The target is a DUF4298 domain-containing protein from Pasteurellaceae.

Target sequence: MTKRLEEIEQLLFQCEEDLKRLQNIHKEIKKIELNCKKLDKYYDSQYMQDFDNQNTFDRDYAMLDEDSIWNVLTELHCERIALIKTLVKAM

Starting minibinder: SNPGLDLVDRLLTGYSEVRGAQMRHRKERRFARRPATPEEQRLNAELDALKREFQRSVVRVVQAPSPEEALARAQALQRIYEQMAAANRLLSAQ

Here is the predicted structure of the unmutated complex.
């Protein structure tokens, strides 16, 4: 049994699976970007009115505080930059 | 090694800081219930345009056919970043 060739064969199969993972990650990043744009639009438009009127609604909504939308948009931006830097280093 | 890609890495850190500061300034103005002044409007528009130019230029560095071309394109990207940083300092002083 030629163990070194079997090890490279298994590495090839792993890398072929990794390609599928990378393609799925690309699709997920596009979905995340769309969600981010929708939330950012809300934050720039209706958010302040809803924030000011929040005592009139049927319950407390998680996004109607001072920080939650800003925090998640900021963290999404930071993570996007970190991903770009990781990919640049891999090139 | 690829010095152009190393420079892009550092410029992305700076870009992230500028965008973060722009976002923070917008949040502070929003909760102060203050409309943007004409100067703030101009600076935000300038930063948004420079952001698009920076994004396109990162792609051009990545696509460079050689390390020498990557460095030249990264130096052009650095000049875009310097404009962003200058505009950001003015915006933060508002």
């Amino acid at each position: 049994m030629t163990k070194r060739l079997e090890e490279i064969e298994q590495l090839l199969f792993q890398c072929e699976e990794d390609l599928k993972r990378l393609q799925n990650i690309h699709k997920e990043i596009k979905k995340i970007e769309l969600n981010c744009k929708k939330l950012d639009k809300y934050y720039d438009s209706q958010y302040m009115q809803d924030f000011d009127n929040q005592n009139t609604f049927d319950r407390d909504y998680a996004m109607l505080d001072e920080d939650s939308i800003w925090n998640v948009l900021t963290e999404l931006h930071c993570e996007r930059i970190a991903l770009i830097k990781t990919l640049v280093k891999a090139m | 090694s690829n010095p152009g890609l190393d420079l892009v890495d550092r410029l992305l850190t700076g870009y992230s800081e500028v965008r973060g500061a722009q976002m923070r300034h917008r949040k502070e103005r929003r909760f102060a219930r203050r409309p943007a002044t004409p100067e703030e409007q101009r600076l935000n528009a300038e930063l948004d345009a420079l952001k698009r130019e920076f994004q396109r230029s990162v792609v051009r560095v990545v696509q460079a056919p050689s390390p020498e071309e990557a460095l030249a394109r990264a130096q052009a990207l650095q000049r875009i970043y310097e404009q962003m940083a200058a505009a950001n300092r003015l915006l933060s002083a508002q």

Every structure and outcome here is a computed prediction, with no binding measurement behind it.

What happens when M23N shortens a methionine in the binder's first helix? The variant is disfavored by the calculation. M23 rests against the target's T74, and with asparagine there the binder can no longer be placed reliably. A short, polar amide probably cannot cover the surface that methionine reaches. The starting design remains the reference, the best design so far.

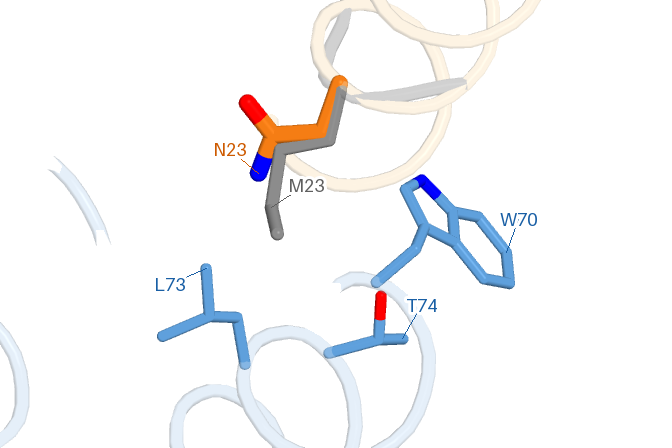
M23N overlaid on the earlier pose near target W70, L73 and T74, with the old side chain gray, the new one orange and target residues blue. Throughout, dashed lines are the polar contacts of just the one model drawn; only those that persist from model to model count as bonds in the text.

How does a charge reversal one turn along, K27E, fare? It is predicted to be damaging. The binder's lysine forms a salt bridge with target D67 and lies against W70, whereas the variant has no dependable binding geometry. Glutamate would put one negative charge near another, a likely source of the loss.

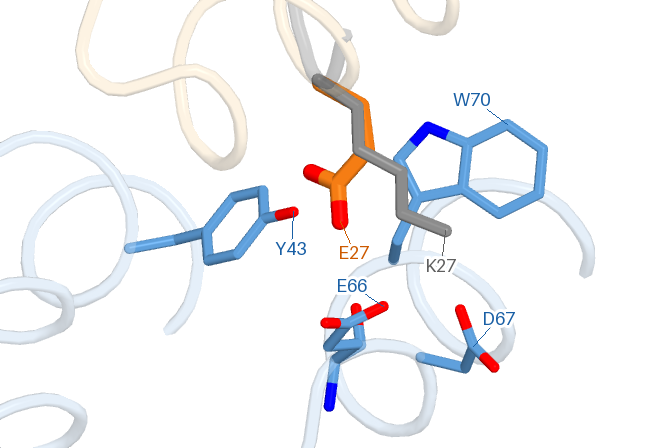
K27E overlaid on the earlier pose, with target Y43, E66, D67 and W70.

What about Y15N, which removes an aromatic ring from the same helix? This is a predicted loss. Y15 touches the target's I81, and without it the modelled arrangement becomes uncertain. A broad ring plausibly shields isoleucine from water better than a small amide can.

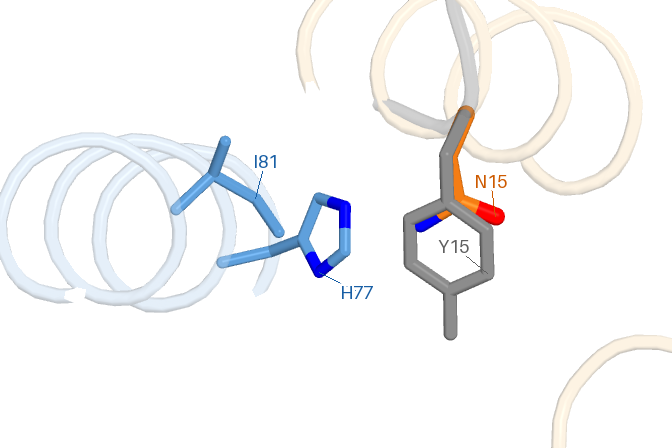
Y15N beside target H77 and I81.

Does R33G, in the loop after that helix, make a difference? It is predicted to destabilize the complex. Arginine leans on target M48 and pairs with D52. Glycine has no side chain for either job and may also loosen the loop, and no convincing pose emerges.

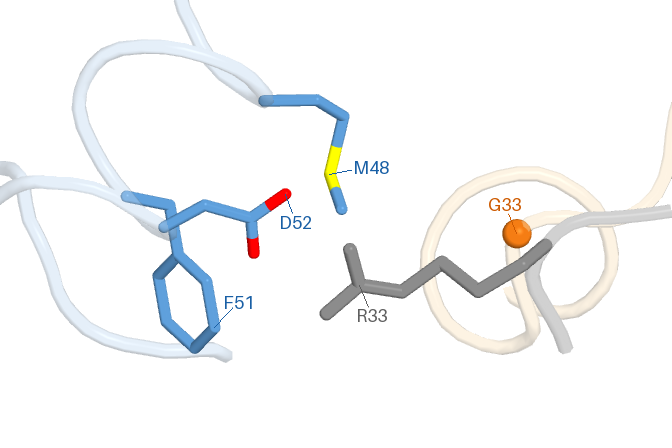
R33G overlaid on the earlier pose, near target M48, F51 and D52.

Back on the first helix, what does T13I do? The calculation disfavors it. Threonine's hydroxyl forms a hydrogen bond with the target's K85, which isoleucine cannot do. Losing that bond may be why the variant's position on the target is left unresolved.

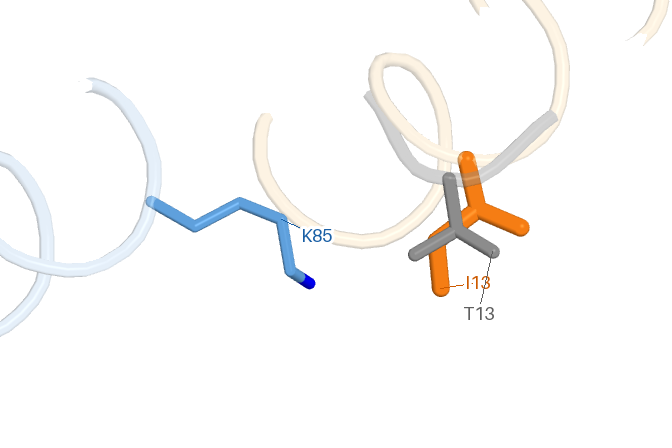
T13I next to target K85.

What if G20I adds a side chain partway along the helix? The result is a large predicted gain. Glycine makes no consistent contact, while isoleucine settles against the target's H77. It probably fills empty space, and replacing glycine may also steady the helix. The binder's D9 loses its salt bridge and backbone hydrogen bond with target K85, apparently an affordable cost. This variant becomes the reference.

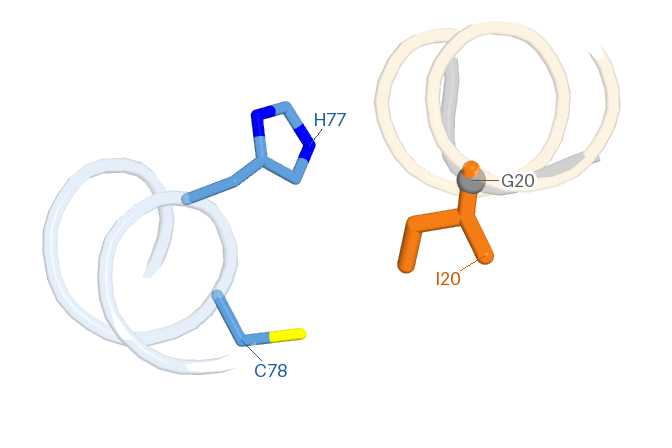
G20I with target H77 and C78.

Does the shape of that side chain matter, as in I20L? The swap is predicted to be tolerated, with essentially no change. Leucine reaches target T74 and C78 as well as H77, the binder's D9 regains its salt bridge, and its R30 meets target Y47. These extra contacts bring no advantage, suggesting that either hydrophobic residue fills the space adequately. The reference keeps I20.

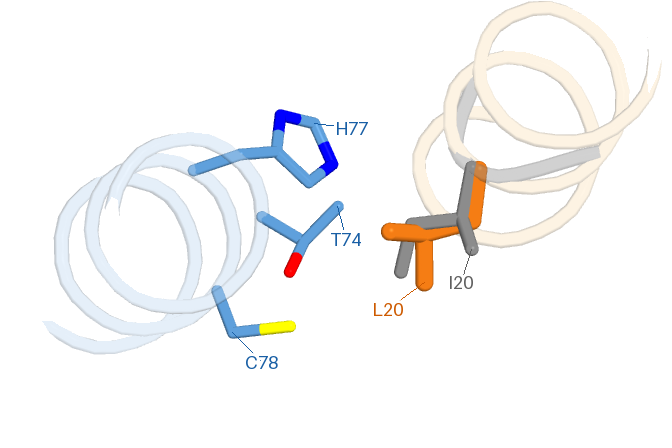
I20L among target T74, H77 and C78.

What comes of L12E, which puts a charge earlier in the helix? It is predicted to destabilize the complex. Glutamate touches target I84 and K85 just as leucine does, but holding a carboxylate against isoleucine is probably costly, even with a lysine nearby. Farther away, the binder's R30 and R33 lose contact with target Y43 and M48, respectively. L12 stays.

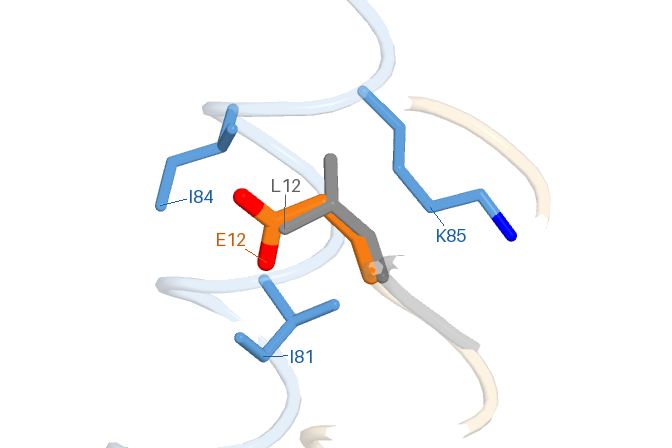
L12E facing target I81, I84 and K85.

How does the complex respond to S16Y, a larger residue in mid-helix? The predicted loss is large. Serine hydrogen-bonds to target H77 and touches I81. Tyrosine contacts both, plus C78, but lacks the hydrogen bond, and target T74 now meets the binder's I20 instead of M23. The bulky ring may disturb a close fit, though this variant alone cannot separate that from the missing bond.

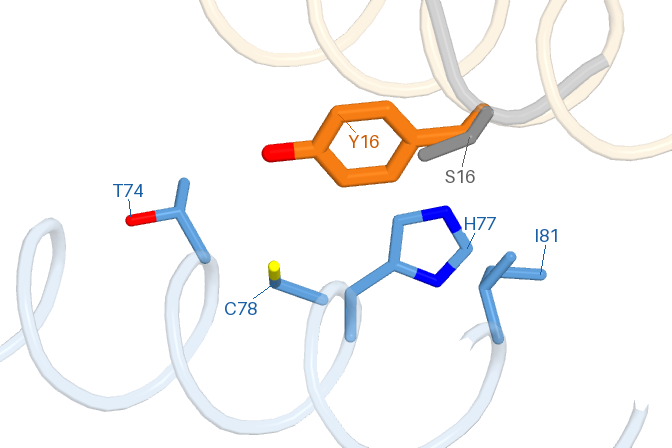
S16Y with target T74, H77, C78 and I81.

And R19H, one turn farther on? This mutation is favored by the calculation. Both residues lie against target H77, but histidine's compact ring may fit it better than a long, charged arginine. Elsewhere, the binder's D9 recovers its salt bridge to target K85, its Y15 reaches H77, and its I20 takes over from M23 at T74. R19H joins G20I in the reference.

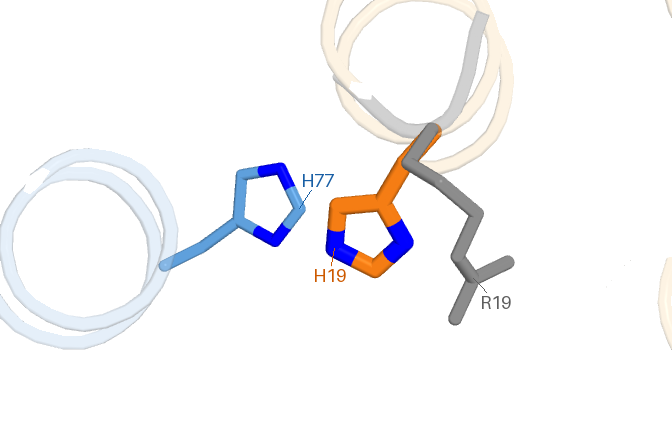
R19H beside target H77.

What does L5W do near the start of the helix? It is predicted to be severely damaging. Leucine sits against target V88, whereas tryptophan contacts I84 instead. The binder also loses the contact from Y15 to target H77 and the distant salt bridge from R26 to target D44. Such scattered changes suggest that the large ring shifts how the helix sits, and L5 is retained.

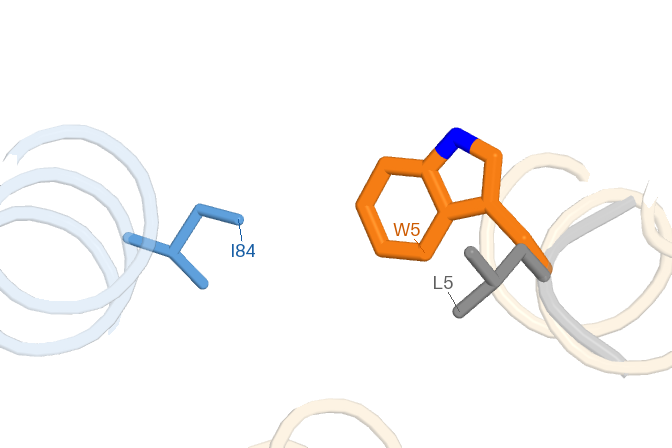
L5W near target I84, with the earlier binder overlaid on the new pose.

Returning to position 16, how does S16Q compare? It is predicted to be tolerated, without a gain, so serine stays. Glutamine touches target H77, C78 and I81, while the binder's L12 picks up I81 and its I20 leaves H77. Like tyrosine, glutamine gives up serine's hydrogen bond. That points to rigid bulk as the likelier problem with tyrosine, since a flexible side chain can bend to fit.

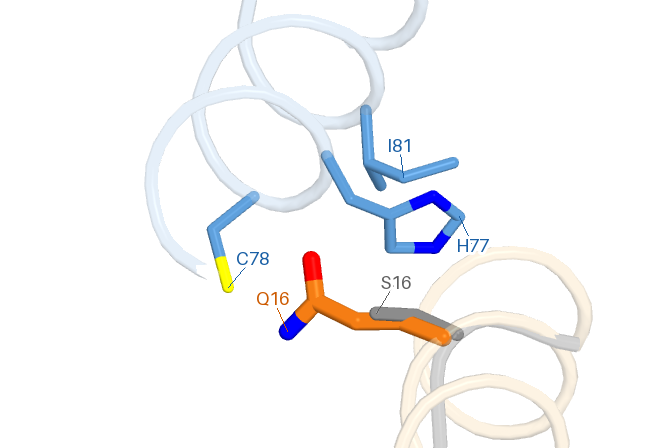
S16Q with target H77, C78 and I81.

What follows from R26D, a charge reversal late in the helix? It is predicted to be advantageous. Arginine forms salt bridges with target D40 and D44, and aspartate replaces them with a negative charge near D44, so the local contacts do not explain the gain. The benefit may be indirect: the binder's M23 gains a backbone hydrogen bond with target W70 and a contact with T74, and its L12 reaches I81. However, binder I20 and R33 let go of target T74 and M48, respectively. R26D is carried forward.

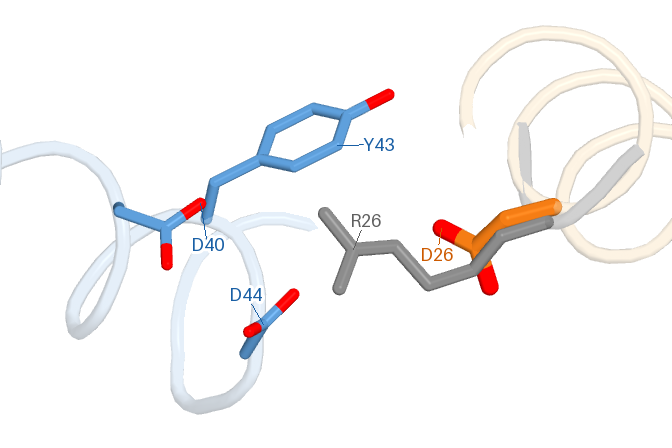
R26D near target D40, Y43 and D44.

What happens when H19Q exchanges the binder's histidine for an amide? The calculation disfavors it. Glutamine still touches target H77, but the binder loses the salt bridge from D9 to K85 and the packing of M23 against W70. Histidine fares better than both arginine and glutamine, which supports a preference for its ring, and it stays.

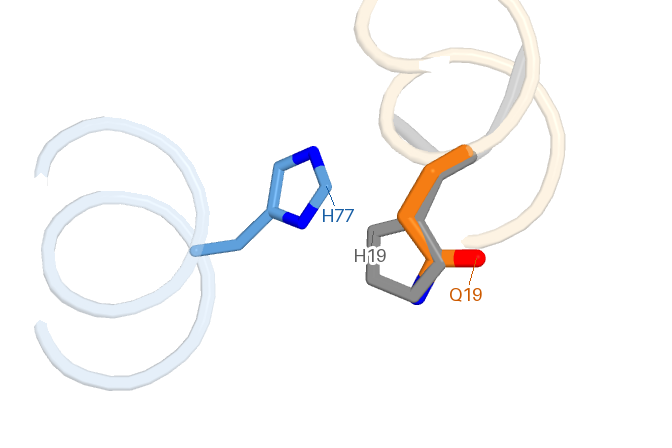
H19Q next to target H77.

Does reversing another charge on the helix, R24E, matter? The predicted effect is neutral. Both side chains rest against target W70, and the other contacts hold. The tryptophan probably meets the hydrocarbon stem they share, making the charge at the tip unimportant. The reference keeps R24.

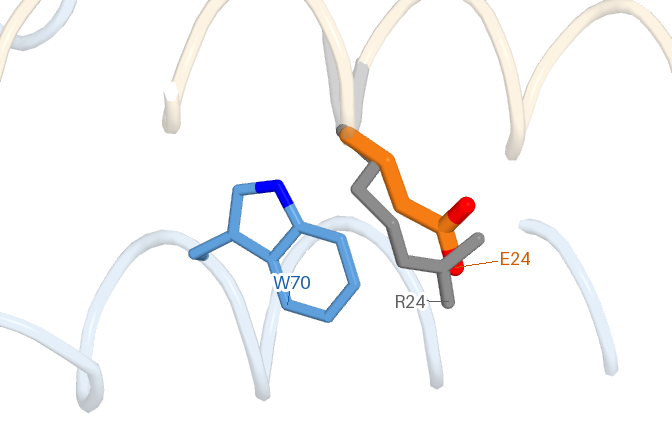
R24E alongside target W70.

What about M23R, at the neighboring position? It is predicted to be tolerated, about level with the reference, and is not adopted. Arginine stays against target W70 and forms a salt bridge with D44, but gives up the backbone hydrogen bond and the T74 contact, which passes to the binder's I20. Together with M23N, this suggests that reach matters here, although the two mutations sit in different backgrounds.

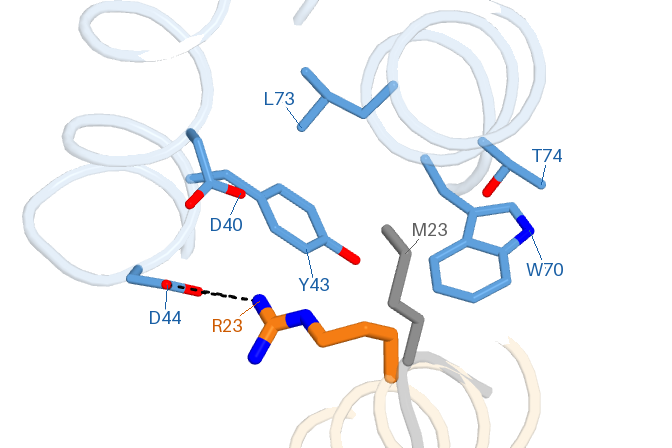
M23R among target residues including D44, W70 and T74.

The best design overall is R19H/G20I/R26D, a large predicted gain over the start, with a confidently modelled interface.

Final sequence: SNPGLDLVDRLLTGYSEVHIAQMRHDKERRFARRPATPEEQRLNAELDALKREFQRSVVRVVQAPSPEEALARAQALQRIYEQMAAANRLLSAQ

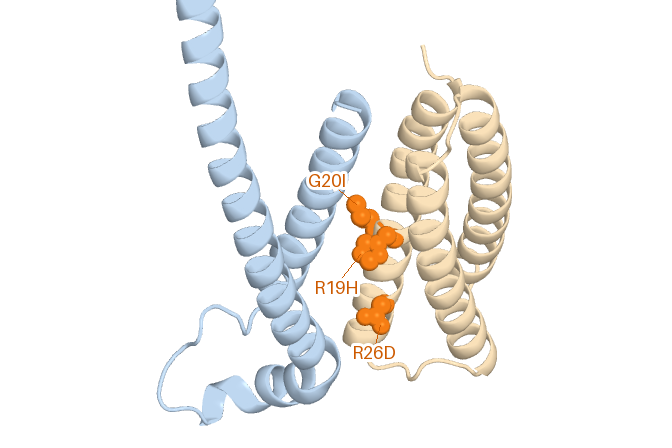
The final complex, with the target pale blue, the binder pale orange and the side chains of R19H/G20I/R26D as orange spheres.

For this target, the predictions favor a binder that lays one helix along its surface with closely fitted side chains. Around target H77, they favor an aliphatic residue such as isoleucine or leucine at binder position 20, histidine at 19, and serine or flexible glutamine at 16. Binder Y15, L12 and L5 cover the target's hydrophobic I81, I84 and V88, while the hydroxyl of binder T13 engages target K85. Near target W70, binder position 23 appears to need a long side chain, and position 24 accepts either charge.

At the far end, the calculation favors keeping binder K27 and R33 opposite target D67 and D52. Binder D9, R30, F31 and V62 also make contacts, but no variant tests them. The changes to avoid are large rings at 5 and 16, a negative charge at 12 or 27, and a short amide at 15 or 23. Position 26 prefers aspartate to arginine despite the acidic surface opposite, so a modelled salt bridge is not by itself a reason to keep a residue.